# Fitting an Antibody to an ArsR Family Transcriptional Regulator

A surface that mixes opposite charges with exposed backbone is a demanding partner. Each polar group a binder covers gives up contact with water, and a charge that attracts one residue may repel its neighbor. This site on a bacterial ArsR family transcriptional regulator poses that problem across helices, strands and loops.

Target sequence: MELSMTHNLTDPMIEEVSGLFSALGDISRLKVLRTLLNASEPLSQGAVAKKAGLNQANASKHLSCLVRSGLVKRDPDGNTVYYSLVQPLVSNLCDLVCGHVSSRAKSTYQALR

Starting antibody Fv: VH: QVQLQESGPGLVKPSETLSLTCTVSGFSVSDYSLHWVRQAPGKGLEWLGVIEDAGYIYYNTPFTSRLTISVDTSKNQFSLKLSSVTAADTAVYYCARQTVGALPHWGQGTLVTVSS VL: EIVLTQSPDFQSVTPKEKVTITCRASQSVKYNLHWYQQKPDQSPKLLIKHANKLESGIPSRFSGSGSGTDFTLTINSLEAEDAATYYCQQTYDVLSTFGQGTKLEIK

The two are predicted to dock like this:
């Protein structure tokens, strides 16, 4: 998905954007996203739980939240459901946000020398 | 048994709307991501778009103004409409079901010819 | 748009030879690269998923390798039935794309 260079921030758009960012505002859910970012294949819920250090119930809850928010897609194969990232959206978001956080941390460190 | 079957008119006049239906069996259209792919005679595969099981729809960029993909869960079908067609839209049209990112299940394809 | 460029476009091959086909992506698609075989008047058939995972029912003479931008499909001992056109597909981007195809013919 590619965003337009002209953004119309209507009230309905603000509500949608708020929901998406709220989904990102959880440490355990960010660990799930990181797990999927680092994966070399789509992962089952069990694999996500194990790699993210979450129990099955928490992994299920967070994956469901990420699916509803449009950040993760579920992809069934018979009795097993696999999960992967909605791309390039998630990678682009992570690059921008992590880049910003790193830049600010670097500037703070240099200012305190 | 997973099956997909394309149907629709084989001949469409220029400037009109090409309309195809994919009827599926062995699964519900609401449970899987479903794709349209086409192939002009003698040419390669061209991805047109997908409707995901969550309801999100993505269209290949050149087609965003002309292409509509929709689903009818009561009939277990999903459909393609391509407006304002030209001879360049002559192709075999395939529907396909996604499984773990890839497309292991395809319809047999249907040739649509755009001609006066 | 992620462009997939296959090489070669066409190859005439002898049975029992090892054949390689490459697919180069214009940007990283990580593991999200799949290979298909298409014979005349038939639908595409999935061979390899996620760069290197052989699809069920596909002969073991087919294998895939690579990640990121450079991918290879290998047929270790070509059989006459392998004459077909081969396509790579990326699904990293929600806007998926196919390579232009590689046609293999039997000498």
């Amino acid at each position: 998905m590619e965003l337009s260079m002209t953004h119309n921030l209507t009230d309905p758009m603000i509500e949608e954007v708020s929901g998406l960012f709220s989904a990102l505002g959880d440490i355990s859910r960010l660990k799930v996203l990181r797990t999927l970012l680092n994966a070399s294949e789509p992962l089952s819920q069990g694999a996500v739980a194990k790699k993210a250090g979450l129990n099955q119930a928490n992994a299920s809850k967070h994956l469901s939240c990420l699916v509803r928010s449009g950040l993760v897609k579920r992809d069934p194969d018979g009795n097993t459901v696999y999960y992967s990232l909605v791309q390039p959206l998630v990678s682009n978001l992570c690059d921008l946000v992590c880049g910003h956080v790193s830049s600010r941390a670097k500037s703070t460190y240099q200012a305190l020398r | 048994q997973v099956q997909l079957q394309e149907s629709g008119p084989g001949l469409v006049k220029p400037s009109e709307t090409l309309s195809l239906t994919c009827t599926v069996s062995g699964f519900s259209v609401s449970d899987y991501s479903l794709h349209w792919v086409r192939q002009a005679p003698g040419k390669g595969l061209e991805w047109l778009g997908v409707i995901e099981d969550a309801g999100y729809i993505y269209y290949n960029t050149p087609f965003t103004s002309r292409l509509t993909i929709s689903v009818d869960t009561s009939k277990n079908q999903f459909s393609l409409k391509l407006s304002s067609v030209t001879a360049a839209d002559t192709a075999v049209y395939y529907c396909a079901r996604q499984t773990v990112g890839a497309l292991p299940h395809w319809g047999q394809g249907t040739l649509v010819t755009v001609s006066s | 748009e992620i462009v997939l460029t296959q090489s070669p476009d066409f190859q005439s091959v002898t049975p029992k030879e090892k054949v390689t086909i490459t697919c180069r992506a214009s940007q990283s698609v990580k593991y999200n690269l799949h290979w298909y075989q298409q014979k005349p008047d038939q639908s595409p058939k999935l061979l390899i998923k996620h760069a290197n995972k052989l699809e069920s029912g596909i002969p073991s003479r087919f294998s895939g390798s690579g990640s990121g931008t450079d991918f290879t499909l290998t047929i270790n001992s070509l059989e006459a039935e392998d004459a077909a056109t081969y396509y790579c597909q990326q699904t990293y981007d929600v806007l998926s794309t196919f390579g232009q195809g590689t046609k293999l013919e039997i000498k």

HC and LC mark the antibody's heavy and light chains, each numbered sequentially rather than by an antibody scheme. Every step is compared with the working design, the best variant so far. All structures and outcomes come from computation, not from laboratory measurement.

## Step 1. HC Thr99 to Asn

Mutating HC Thr99 to Asn leaves predicted binding about the same. In CDR-H3, threonine rests against target Asp77, whereas asparagine hydrogen-bonds to it and to the backbone of target Pro76. These bonds may only repay the cost of displacing water. Threonine stays.

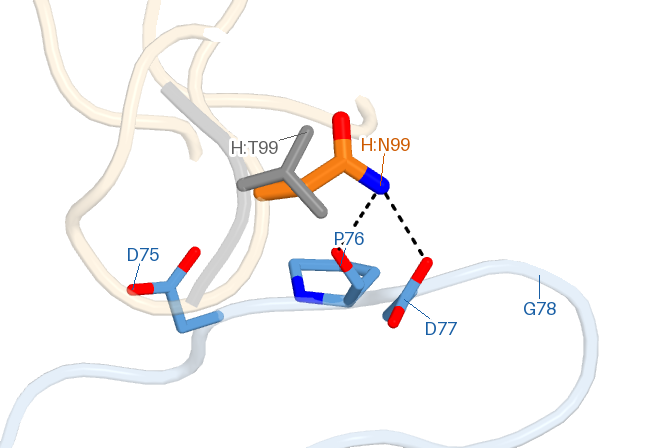
HC Thr99 (gray) to Asn (orange), with target Asp75, Pro76, Asp77 and Gly78 in blue. Here and below, any dashes link polar atoms that lie close in one sampled model; only those that persist from model to model count as bonds in the text.

## Step 2. HC Thr99 to Tyr

HC Thr99 to Tyr is expected to reduce affinity. The variant cannot be placed reliably, so its contacts offer no explanation, although the ring may be too bulky beside target Asp77.

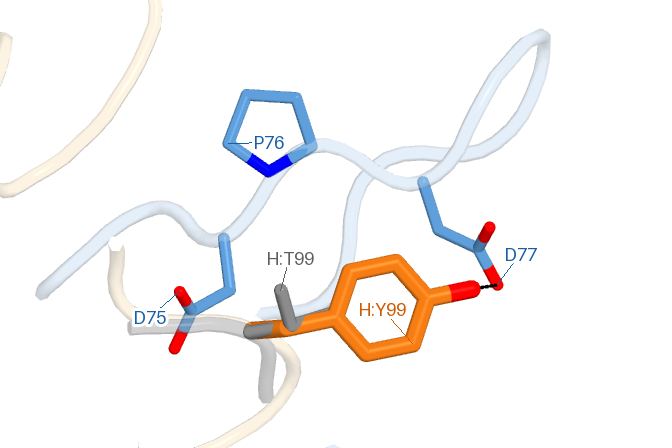
HC Thr99 to Tyr, with target Asp75, Pro76 and Asp77.

## Step 3. LC Asn32 to Tyr

LC Asn32 to Tyr is predicted to improve binding. This CDR-L1 asparagine has no consistent partner, while tyrosine reaches target Gln87. The ring's added surface apparently outweighs losing the HC Tyr56 contact with target Gly70 and the backbone hydrogen bond between LC Val94 and target Gln87. Tyrosine joins the working design.

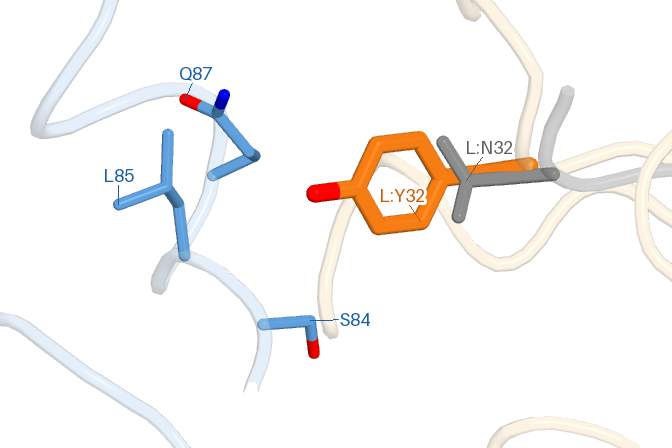
LC Asn32 to Tyr, with target Ser84, Leu85 and Gln87.

## Step 4. HC Thr99 to Pro

With HC Thr99 to Pro, predicted binding is much weaker. No dependable arrangement of the complex emerges to show what becomes of the contact with target Asp77. Proline restricts the backbone and lacks an amide hydrogen, so it may distort CDR-H3.

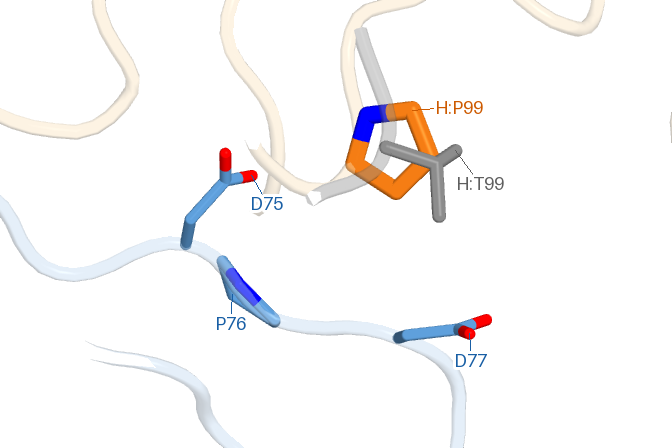
HC Thr99 to Pro, overlaid on the working design's pose, with target Asp75, Pro76 and Asp77.

## Step 5. HC Gly101 to Asp

HC Gly101 to Asp is predicted to impair binding. Glycine's backbone hydrogen-bonds to target Asp75, but aspartate merely grazes target Pro42 and Lys73. Neighboring HC Val100 loses its own backbone bond to target Asp75 as well. An acid probably disturbs a stretch of CDR-H3 that holds another acid.

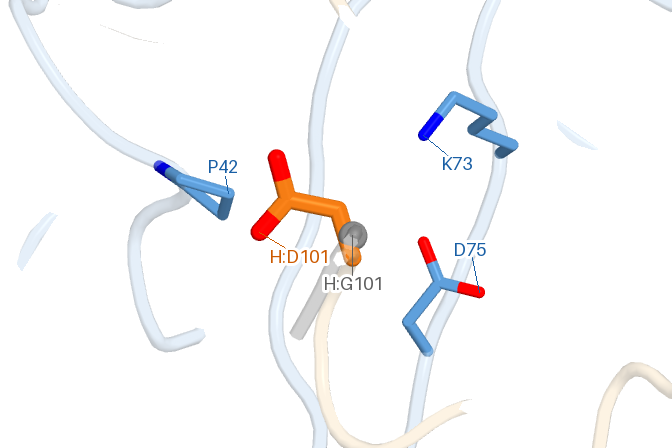
HC Gly101 to Asp, with target Pro42, Lys73 and Asp75.

## Step 6. HC Gln98 to Glu

Changing HC Gln98 to Glu is expected to reduce affinity. Glutamine hydrogen-bonds to target Asp75. Glutamate forms a salt bridge with target Lys73 but brings negative charge close to target Asp75, which loses its backbone bonds from HC Val100 and Gly101. Repulsion seems to cost more than the bridge returns.

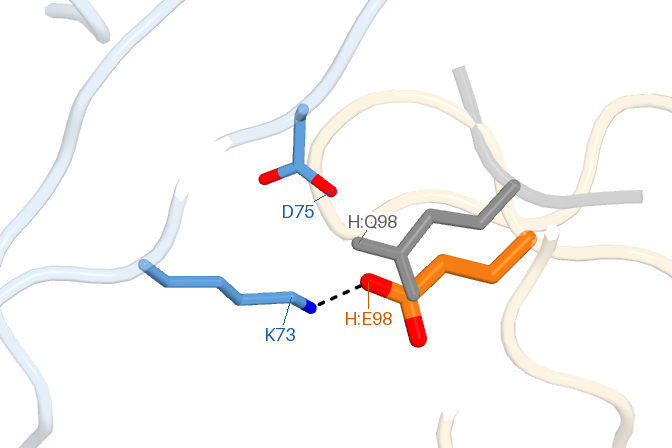
HC Gln98 to Glu, with target Lys73 and Asp75.

## Step 7. HC Glu52 to Leu

With HC Glu52 to Leu, predicted binding is stronger. Despite its complementary charge, this CDR-H2 glutamate hardly meets target Lys73. Leucine lies against that residue, plausibly using the hydrocarbon stem of the lysine. HC Tyr56 also gains contacts with target Arg68 and Ser69, while LC Tyr31 leaves target Ala39, Glu41 and Pro42. Leucine is carried forward.

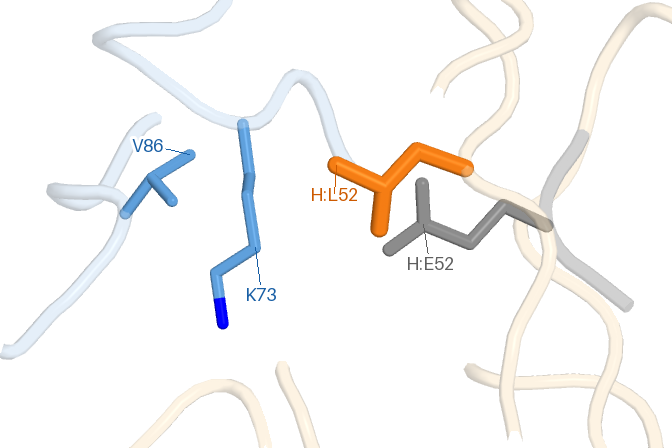
HC Glu52 to Leu, with target Lys73 and Val86.

## Step 8. HC Leu52 to Thr

HC Leu52 to Thr is expected to reduce affinity sharply. Threonine gives up the packing against target Lys73 and finds no lasting replacement, probably because it is too short to span the gap.

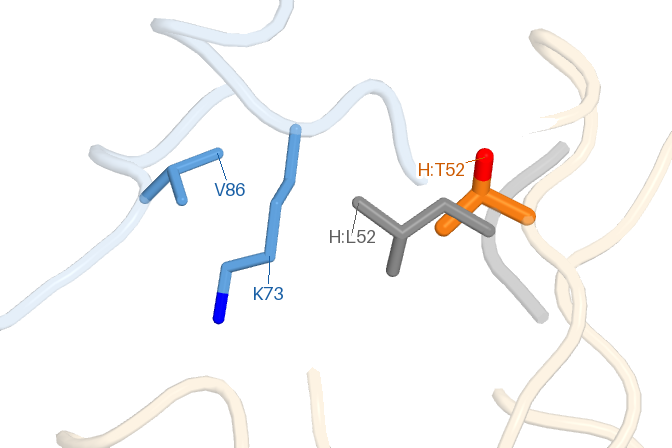
HC Leu52 to Thr, with target Lys73 and Val86.

## Step 9. HC Thr99 to His

HC Thr99 to His is predicted to impair binding severely. Histidine keeps the contact with target Asp77 and adds a hydrogen bond. However, HC Val100 loses touch with that residue, and LC Lys30 loses its bond to the backbone of target Ala39. As with tyrosine, a ring may crowd a position where threonine and asparagine fit.

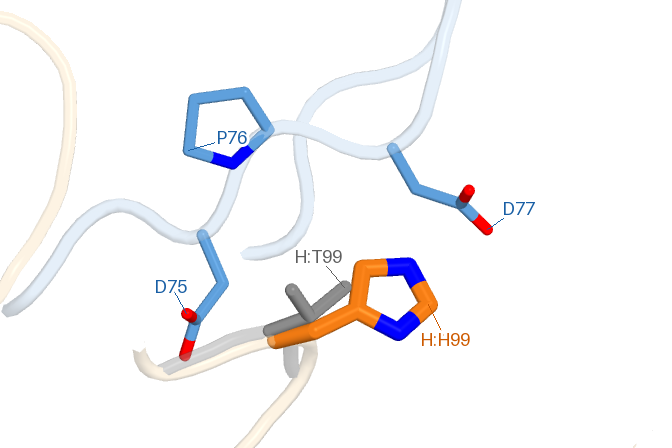
HC Thr99 to His, with target Asp75, Pro76 and Asp77.

## Step 10. LC Asp93 to Phe

LC Asp93 to Phe makes little difference to predicted affinity. In CDR-L3, aspartate skims target Gln87 and Pro88, and phenylalanine covers them more fully. Meanwhile LC Tyr32 loses contact with target Ser40, which may offset the gain. Aspartate stays.

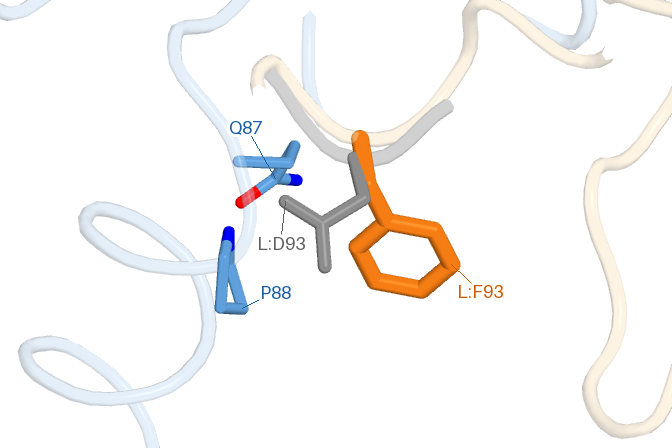
LC Asp93 to Phe, with target Gln87 and Pro88.

## Step 11. HC Val100 to Lys

After HC Val100 to Lys, predicted binding is weaker. Valine nestles among target Pro42, Asp77 and Tyr82. Lysine keeps the latter contacts and the backbone bond to target Asp75, but loses the proline and forms no salt bridge. A compact nonpolar group appears to suit these rings better.

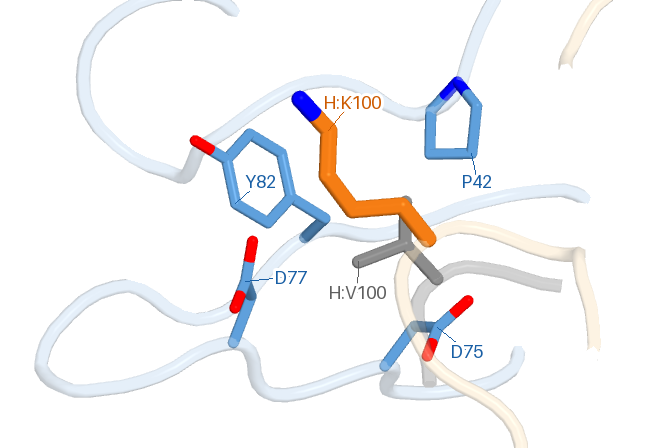
HC Val100 to Lys, with target Pro42, Asp75, Asp77 and Tyr82.

## Step 12. HC Leu52 to Asp

HC Leu52 to Asp is expected to reduce affinity greatly. Aspartate scarcely reaches target Lys73, the antibody shifts, and HC Tyr56 separates from target Arg68 and Ser69. Together with glutamate and threonine, this suggests that the position needs both reach and nonpolar surface.

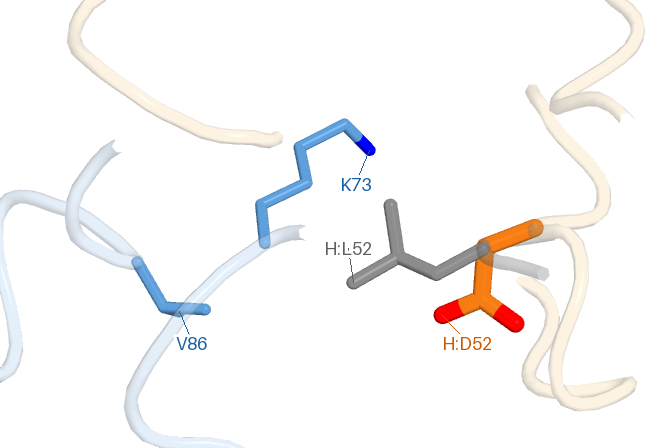
HC Leu52 to Asp, with target Lys73 and Val86.

## Step 13. LC Lys30 to Ile

LC Lys30 to Ile is predicted to impair binding. Both side chains touch target Ser40 from CDR-L1, but lysine also hydrogen-bonds to the backbone of target Leu37 and Ala39. Isoleucine's side chain has no donor for those carbonyls, which likely explains the loss.

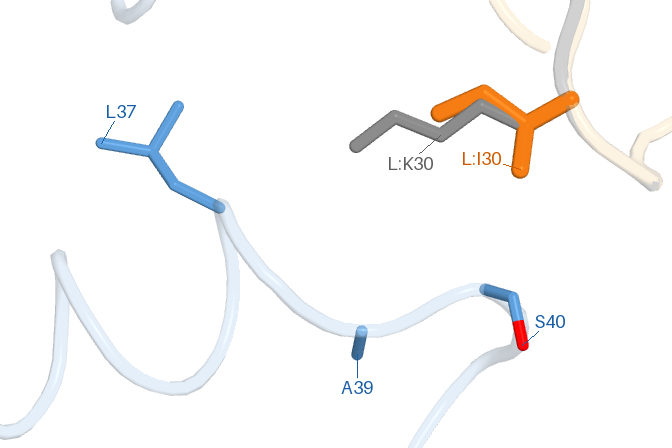
LC Lys30 to Ile, with target Leu37, Ala39 and Ser40.

## Step 14. HC Ala54 to Arg

With HC Ala54 to Arg, predicted binding is weaker. This CDR-H2 alanine only brushes target Val67, while arginine presses against target Val67 and Arg74. The extra contact puts positive charges side by side, and their repulsion probably dominates.

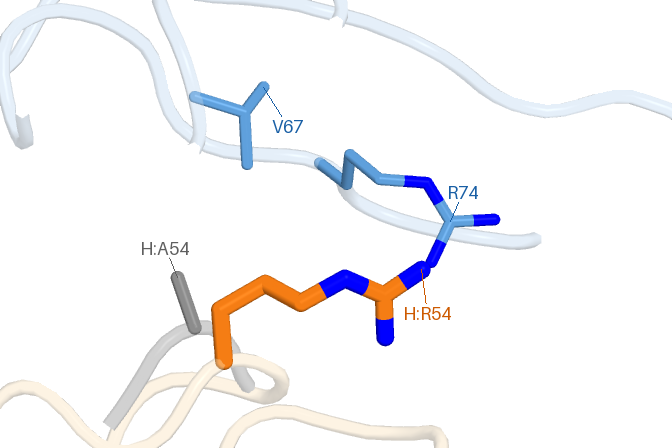
HC Ala54 to Arg, with target Val67 and Arg74.

## Step 15. LC Tyr31 to Arg

LC Tyr31 to Arg is expected to enhance affinity. Arginine preserves tyrosine's contact with target Ser40 and adds a hydrogen bond between their backbones. No salt bridge appears, so the flexible side chain may help by letting CDR-L1 settle against the target loop. Arginine enters the working design.

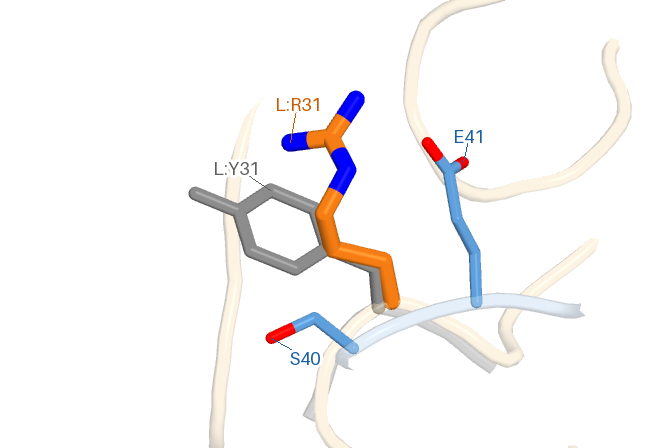
LC Tyr31 to Arg, with target Ser40 and Glu41.

## Step 16. LC Arg31 to Lys

LC Arg31 to Lys leaves expected affinity essentially unchanged. The packing and backbone bond with target Ser40 both persist, suggesting that either long, flexible, basic side chain serves. Arginine is retained.

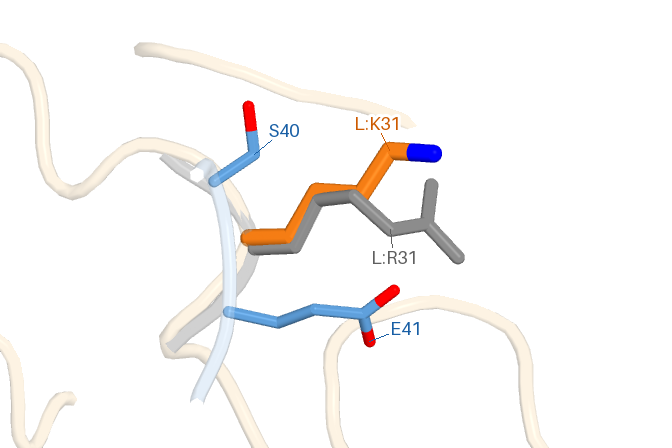
LC Arg31 to Lys, with target Ser40 and Glu41.

## Step 17. HC Tyr56 to Asn

Mutating HC Tyr56 to Asn is predicted to impair binding. This CDR-H2 tyrosine lies across target Arg68, Ser69 and Gly70 at the end of a helix, hydrogen-bonding to the backbone of the arginine and glycine. Asparagine, presumably too short, holds no stable contact.

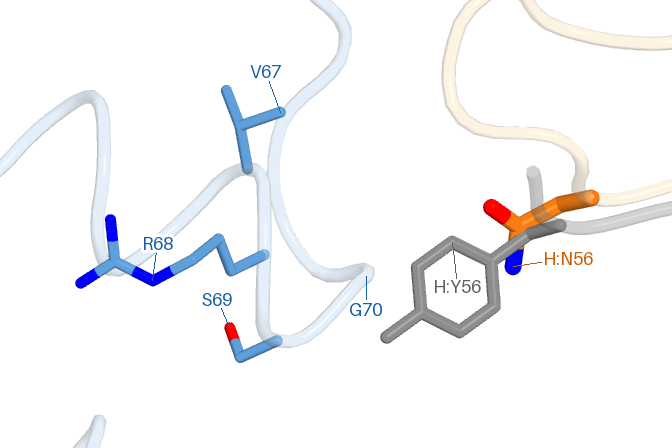
HC Tyr56 to Asn, with target Val67, Arg68, Ser69 and Gly70.

## The final design

The best design combines LC Asn32 to Tyr, HC Glu52 to Leu and LC Tyr31 to Arg. Its predicted binding is much stronger than that of the start, and its interface is modelled with confidence.

Final sequence: VH: QVQLQESGPGLVKPSETLSLTCTVSGFSVSDYSLHWVRQAPGKGLEWLGVILDAGYIYYNTPFTSRLTISVDTSKNQFSLKLSSVTAADTAVYYCARQTVGALPHWGQGTLVTVSS VL: EIVLTQSPDFQSVTPKEKVTITCRASQSVKRYLHWYQQKPDQSPKLLIKHANKLESGIPSRFSGSGSGTDFTLTINSLEAEDAATYYCQQTYDVLSTFGQGTKLEIK

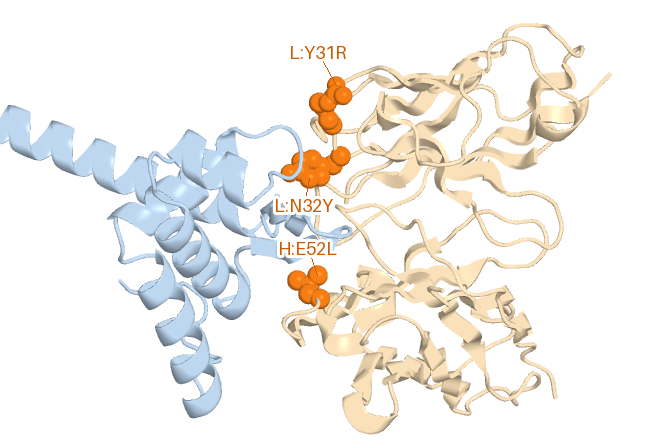
The final complex, with the target pale blue, the antibody pale orange and side chains that differ from the start as orange spheres.

## What this target wants from a binder

In CDR-H3, the predictions favor neutral hydrogen-bond donors around target Asp75: the amide of HC Gln98 and the backbones of HC Val100 and Gly101. They prefer compact, nonpolar valine against target Pro42 and Tyr82, and a small polar residue at HC position 99.

In CDR-H2, they favor nonpolar HC Leu52 against target Lys73 and aromatic HC Tyr56 across the helix end. HC Asp53 forms a salt bridge with target Arg74, though its contribution is untested.

In CDR-L1, they favor a long donor at LC position 30, arginine or lysine at 31, and tyrosine at 32, which in the final model contacts target Ser40, Glu41, Pro42 and Ser84. Untested contacts include the salt bridge from LC Lys53 to target Glu41 and those of LC Tyr92 and Val94 with target Gln87.

The predictions disfavor acids at HC positions 52, 98 and 101, positive charge at HC 54 and 100, and rings at HC 99. They also argue against shortening HC Leu52, HC Tyr56 or LC Lys30. On this surface, an added contact or opposite charge has to be weighed against the packing and backbone hydrogen bonds it displaces.